Side-chain choices in a nanobody against a DUF4326 domain-containing protein

The starting design is a nanobody modelled against a helical face and the C-terminal tail of a DUF4326 domain-containing protein.

Starting design: QVQLVETGGGLVQPGGSLRLSCTASGYDFRLRNMNWVRQAPGKGLEWLSGINGNGGKTYYVDSVKGRFTISRDNAKNTLYLQMNSLQPDDTAVYFCAREDGFFTGRIYLGYWGQGTQVTVSS

Target: MKIMSLGDDTNALLGVSARPIIIVNKHHGKSGEYIGRGSPLGNPFVIGKHGTREQVIAKYKVWLQEQIDKGNPVVLDELNRLGNKAIDEKGLALQCFCYPKPCHGEVIKEKLVKAMYNYFVENLKG

Predicted complex (target, then binder):
């Protein structure tokens, strides 16, 4: 029985865990990369107008994936910039106005974590 | 700060060879795909070759396959391009560049060196 190589997946997981992505609130005096309205990754959906907080976040998730799929260069350039910052500086703070309440920052974080994992799997394996 | 410095350019006769080097600093070199790009006089940028972080996968544009070889030495933080059978239309400024794309199937080059001139003429 061949032993499955767990090294590539383990190295990728360690690489991602060494580069934590956190969400911080600007009103708490914490510095970070701004992701609110006016930024390339700002949420175009408004709580109340477009639904509840949960519904707005779900709409943002669909919207963000559509921007990635269609190759929107404003969105892709910003996502790539943030991913590179997380890798190069061994971590990243995403700054919003809503933390600790859930916001679109959780969607951005999920995309960045998955992208870093996939990148490390491809670039660190033998 | 990320820095990429190309060396090894120069004047060479048609049919000759050159080896370009690119020394990287300011980041973990072994984690990153690296690429060579050139710009001929009065022309746009042309992607030539790429190599993944551990060196196990290499890629070439068709026009240089068999003549150019990309390699890297991660212990020396150095990327190489061995160029053989050079012709006058290979005359260009040659750049090394770090690949920074995660979210597309296309190459995204976020950091570039200053370039090194290669001139192929009699």
């Amino acid at each position: 029985m061949k032993i499955m190589s767990l090294g590539d997946d383990t190295n990728a997981l360690l690489g991602v865990s060494a580069r934590p992505i956190i969400i911080v609130n600007k009103h708490h005096g914490k510095s970070g990369e701004y992701i609110g309205r006016g930024s390339p990754l700002g949420n175009p959906f408004v709580i109340g107008k477009h639904g509840t907080r949960e519904q707005v976040i779900a709409k943002y998730k669909v919207w963000l994936q559509e921007q990635i799929d269609k190759g929107n260069p404003v969105v892709l350039d910003e996502l790539n910039r943030l991913g590179n910052k997380a890798i190069d500086e061994k971590g990243l703070a995403l700054q919003c106005f809503c933390y600790p309440k859930p916001c679109h920052g959780e969607v951005i974080k999920e995309k960045l974590v998955k992208a870093m994992y996939n990148y490390f799997v491809e670039n660190l394996k033998g | 700060q990320v820095q990429l410095v190309e060396t090894g350019g120069g004047l060479v006769q048609p049919g000759g060879s050159l080896r370009l080097s690119c020394t990287a600093s300011g980041y973990d070199f072994r984690l990153r795909n690296m690429n060579w790009v050139r710009q001929a006089p009065g022309k746009g940028l042309e992607w030539l070759s790429g190599i993944n972080g551990n060196g196990g996968k290499t890629y070439y544009v068709d026009s240089v396959k068999g003549r150019f070889t990309i390699s890297r030495d991660n212990a020396k933080n150095t990327l190489y391009l061995q160029m053989n059978s050079l012709q006058p239309d290979d005359t260009a400024v040659y750049f090394c560049a770090r690949e920074d794309g995660f979210f597309t199937g296309r190459i995204y080059l976020g950091y570039w060196g200053q370039g090194t001139q290669v001139t192929v003429s009699s």

The binder's CDR3 sets F102 and F103 against a largely hydrophobic patch, while its R32 and R98 form salt bridges with target D88. CDR1 also meets target Y119, F120 and L124, and CDR2 reaches the tail. Numbering runs sequentially along each chain, without an antibody scheme. All structures and binding effects here are computed, not measured, and may be mistaken.

Is F102L/F103W predicted to reduce the binder's affinity? In CDR3, F102 touches target N80, G83, N84, I87 and Y119, and F103 touches target I68, L79, L112 and A115. No, predicted affinity increases, and this becomes the working design. L102 still meets target G83, I87 and Y119, while W103 reaches target L76, N80 and K111. The pair may fit the patch better, though neither substitution is tested alone.

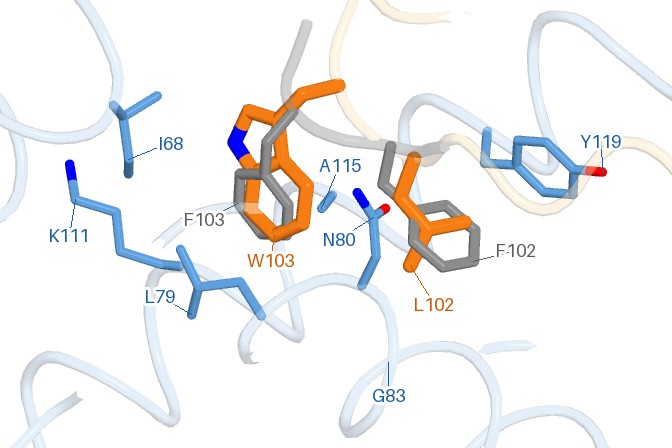
F102L/F103W near target L79, G83, A115 and Y119, with old side chains gray, new ones orange and target residues blue. In every panel, a dashed line is a polar contact in that particular model; some don't hold up in repeat predictions, and the text doesn't count them.

Does the R30F variant outperform the working design in predicted binding? R30, in CDR1, only grazes target L124. Yes, it is predicted to outperform, and F30 is carried forward. Its ring rests against target I3, and binder D28 gains a salt bridge to target K90. An aromatic group probably suits these nonpolar neighbours better than a charged one.

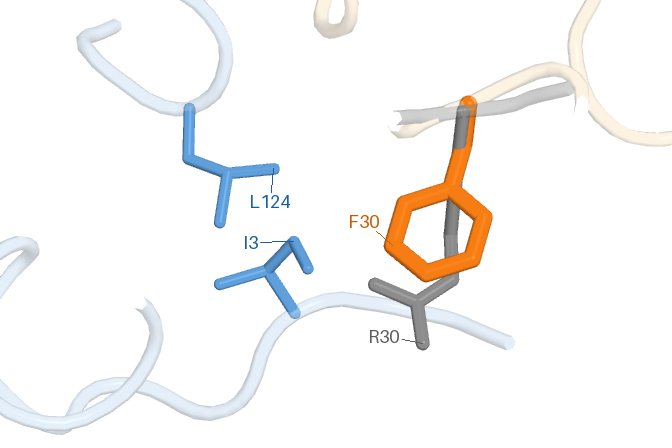
R30F beside target I3 and L124.

Does G53Q give better predicted affinity than the working design has? G53, in CDR2, shares a backbone hydrogen bond with target N123. No, computed affinity is far poorer, so glycine stays. Q53 touches that residue without the bond, and binder L31 and R32 lose contacts too. A side chain here may prevent the backbones from approaching closely.

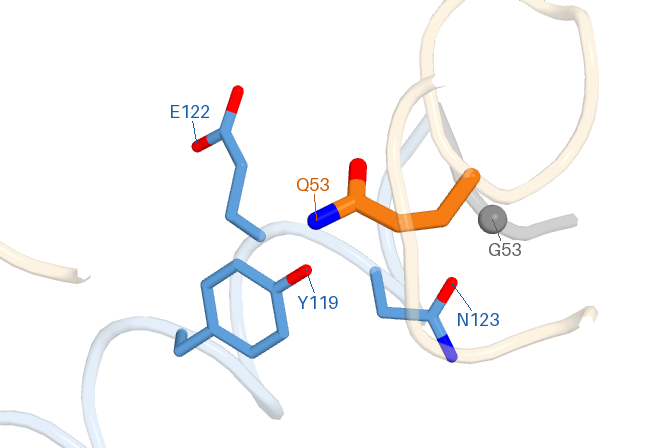
G53Q with target Y119, E122 and N123.

Does L31Y/G53T reduce modelled affinity? In CDR1, L31 lies against target F120 and L124, and both it and G53 bond to target N123 through their backbones. Yes, modelled affinity drops sharply, and the pair is discarded. Y31 trades target L124 for G15 and R19, T53 keeps its backbone bond, and binder R32 loses target Y119. Added bulk at either position may displace the loops.

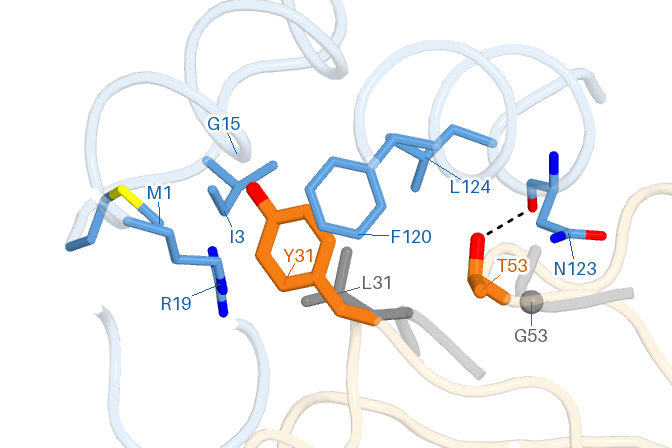
L31Y/G53T among target G15, R19, F120, N123 and L124.

Is the R98N/L102W variant expected to bind better than the working design? In CDR3, R98 pairs with target D88, and L102 sits against target G83 and Y119. No, it is predicted to underperform badly and is set aside. The variant cannot be placed reliably on the target, so lost charge pairing and crowding by tryptophan are only possible explanations.

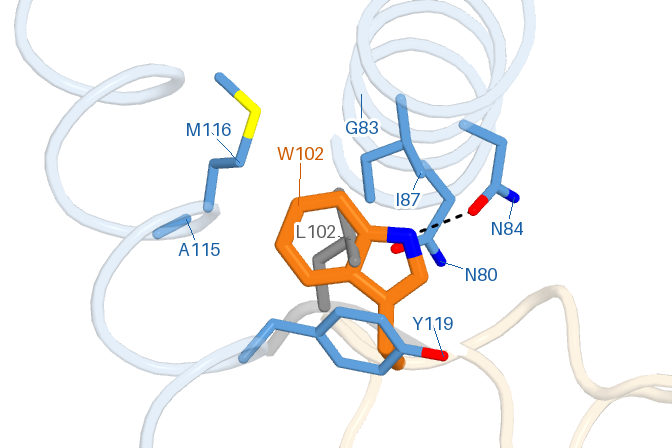
L102W with target N80, G83, I87 and Y119.

Does R32F/R98L give this binder better computed affinity? Both arginines pair with target D88, and R32 also hydrogen-bonds to target N84 and Y119. No, predicted affinity is much poorer, so both remain. No dependable bound arrangement emerges, plausibly because neither nonpolar replacement can complement the target's carboxylate.

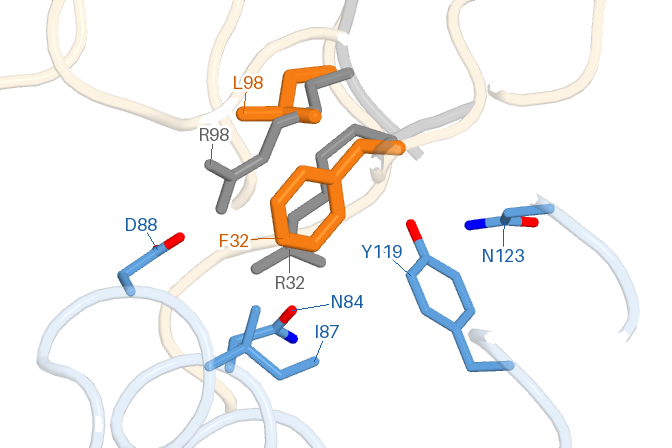
R32F/R98L laid onto the earlier design's pose, near target N84, D88 and Y119.

Is R32Y/N54L expected to reduce affinity? Besides its polar bonds, R32 leans on target I87 and Y119, while N54 in CDR2 hydrogen-bonds to the backbone of target N123, L124 and K125. Yes, predicted affinity decreases, and neither is kept. Y32 preserves the packing but offers target D88 a hydrogen bond in place of a salt bridge. L54 lies along the tail, bonding only to target N123. Nonpolar contact apparently fails to repay the lost polar interactions.

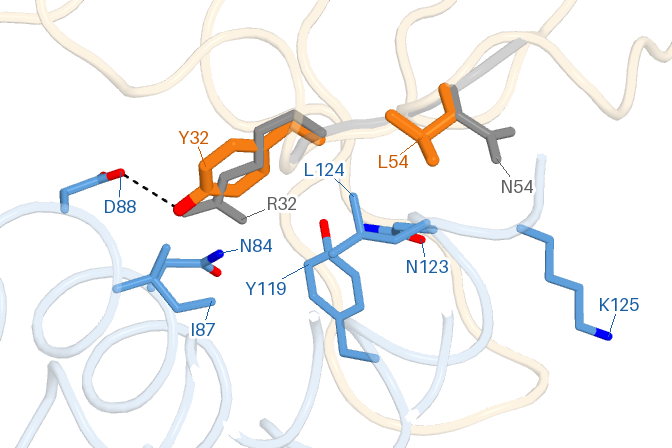
R32Y/N54L with target D88, Y119, L124 and K125.

Does the D100G/W103L variant outperform the working design in modelled binding? D100, in CDR3, rests on target N84, and W103 spans target I68, L76, L79, N80, K111 and A115. No, it is predicted to fall far short and is dropped. G100 keeps just a backbone bond to target N84, and L103's packing shrinks to target L79 and A115. An underfilled patch and a looser loop could both contribute.

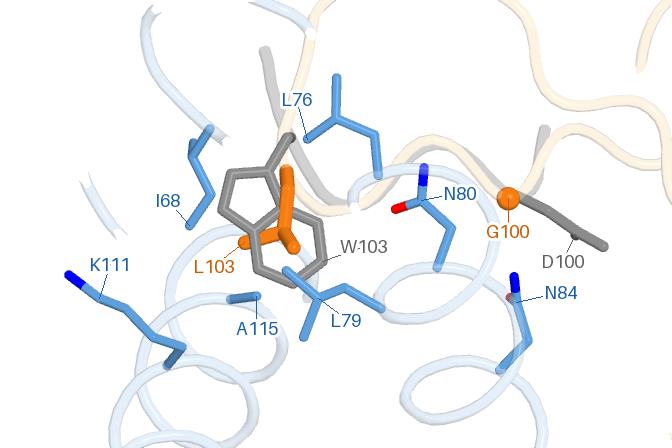
D100G/W103L near target L76, L79, N84 and A115.

Does G101P improve on the working design's predicted affinity? G101, in CDR3, makes only glancing contact with target N80 and Y119. No, modelled affinity is far poorer, and glycine is retained. P101 settles against target Y119, which does not explain the loss. Proline may forbid a backbone shape the loop needs.

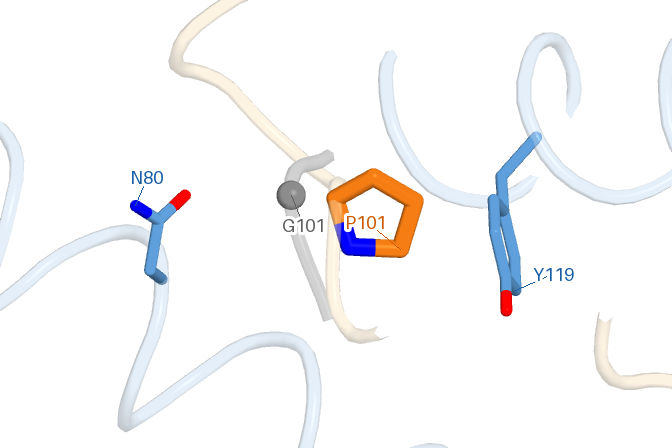
G101P beside target N80 and Y119.

Does D28G/Y108V reduce computed affinity? D28, in CDR1, forms salt bridges with target R19 and K90, and Y108, in CDR3, touches target N80. Yes, computed affinity decreases, so the working design stands. G28 has no lasting target contact, and V108 scarcely reaches target N80. The cost probably reflects lost charge pairing, reduced packing or both.

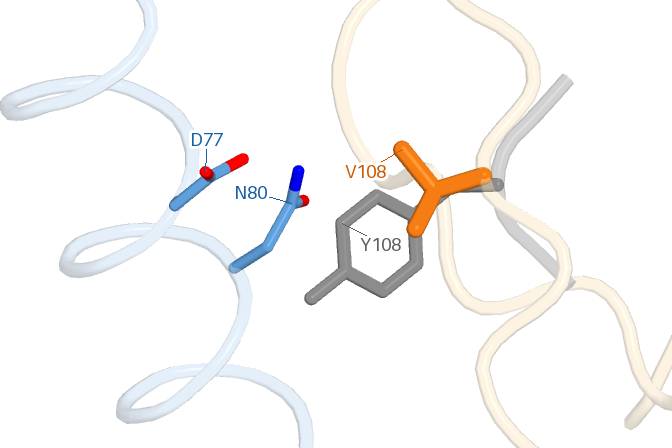
Y108V near target D77 and N80.

Is the E99G/W103F variant predicted to outperform the working design at binding? In CDR3, E99 bonds through its backbone to target Y119, and W103 covers the patch around target L79 and A115. Yes, it outperforms in the prediction and becomes the working design. G99 keeps the bond, while F103 meets target L79, K111, L112 and A115 and bonds through its backbone to target N80. Removing glutamate may let the loop settle, with phenylalanine still large enough for the patch, but their effects cannot be separated.

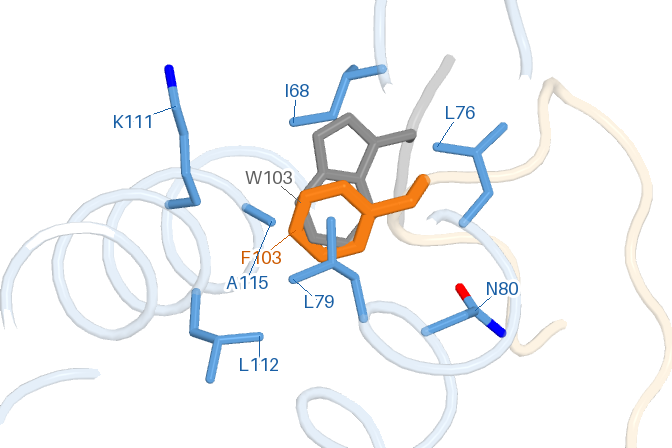
W103F among target L79, K111, L112 and A115.

Does D100Y/F103S give better expected affinity than the working design has? D100 now makes backbone bonds to target N80 and N84, and F103 occupies the patch around target L79. No, expected affinity is far poorer, and both are rejected. The complex has no reliable predicted structure. Serine may leave the hydrophobic patch unfilled, and tyrosine may crowd the loop.

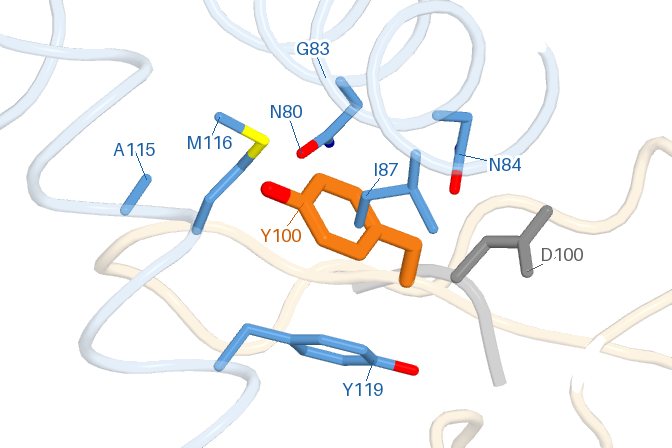
D100Y with target N80, N84, I87 and Y119.

Is N54Y/D100Y predicted to weaken binding? N54 bonds to the backbone of the target's tail, and D100 to target N80 and N84. Yes, predicted affinity falls steeply, and neither is adopted. Y54 covers the tail but loses the bonds to target L124 and K125. Y100 loses the bond to target N80, as does binder G99 to target Y119. The larger rings seem to add surface at the expense of hydrogen bonding.

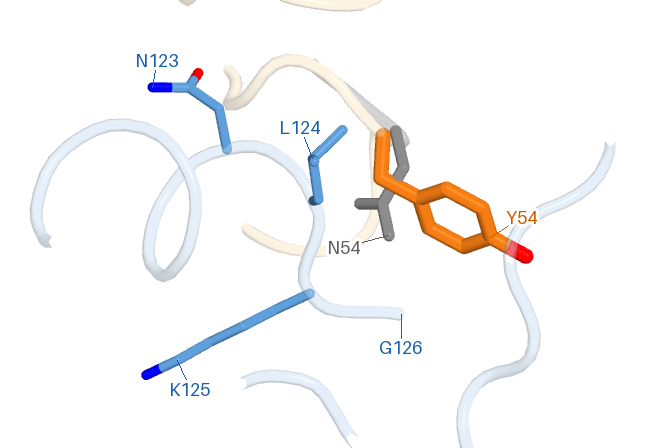
N54Y along target N123, L124, K125 and G126.

Does the Y27L/R32N variant surpass the working design in computed binding? In CDR1, Y27 only brushes target D88, whereas R32 engages target N84, I87, D88 and Y119. No, it is predicted to underperform by a wide margin and is left behind. L27 makes no consistent contact, and N32 retains only target Y119. Asparagine probably lacks the necessary reach and charge, though losing Y27 could also reshape the loop.

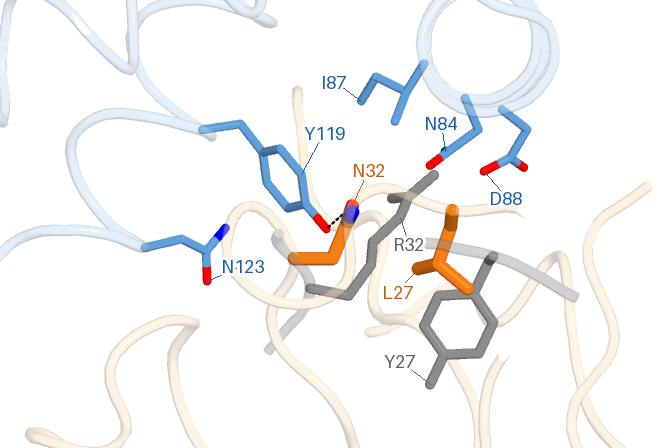
Y27L/R32N near target N84, I87, D88 and Y119.

Does D100W/L102T give this binder better modelled affinity? D100 lies against target N84, and L102 against target G83, I87, A115, M116 and Y119. No, predicted affinity is much poorer, so the working design is unchanged. W100 takes over leucine's surface, T102 hardly meets the target, and binder K57 approaches the like-charged target K125. The loop seems to rearrange at a cost that tryptophan's broad contact cannot cover.

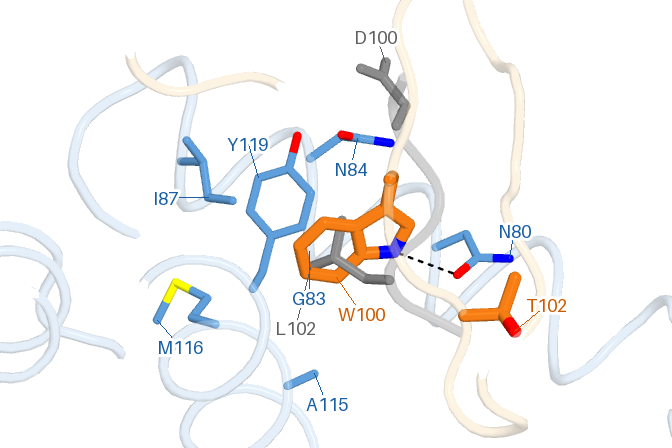
D100W/L102T among target N80, G83, I87, M116 and Y119.

The best design overall differs from the start by R30F/E99G/F102L. It is predicted to bind far better, with a confidently modelled interface.

Final design: QVQLVETGGGLVQPGGSLRLSCTASGYDFFLRNMNWVRQAPGKGLEWLSGINGNGGKTYYVDSVKGRFTISRDNAKNTLYLQMNSLQPDDTAVYFCARGDGLFTGRIYLGYWGQGTQVTVSS

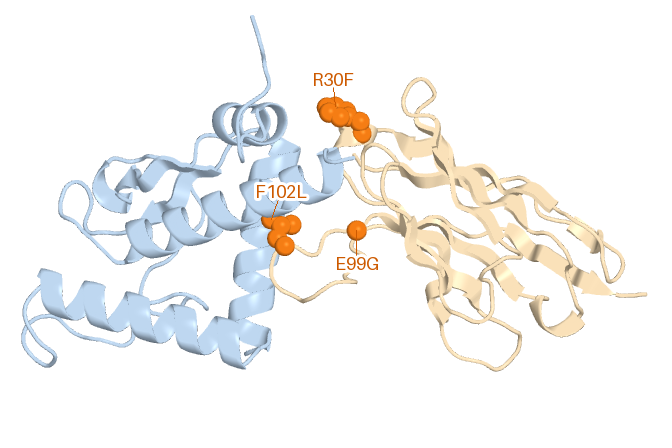
The whole final complex, with the target pale blue, the binder pale orange and side chains that differ from the start as orange spheres.

For this target, the predictions favor moderately sized hydrophobic side chains in CDR3: leucine at 102 against target G83, I87 and Y119, and an aromatic ring at 103 against target L79 and A115. In CDR1 they favor L31 and F30, both finally resting on target L124, and R30F is the only gain traced to a single substitution. Around this core they favor complementary charges, with binder R32 and R98 facing target D88 and binder D28 facing target R19 and K90, along with hydrogen bonds from binder N54 to the tail.

They also favor glycine at binder positions 53 and 101, and at 99 alongside F103. They argue against glutamine at 53 and proline at 101. On the less direct evidence of paired substitutions, they also argue against removing the salt bridges, placing large rings at 54 or 100, or shrinking 103 to leucine or serine.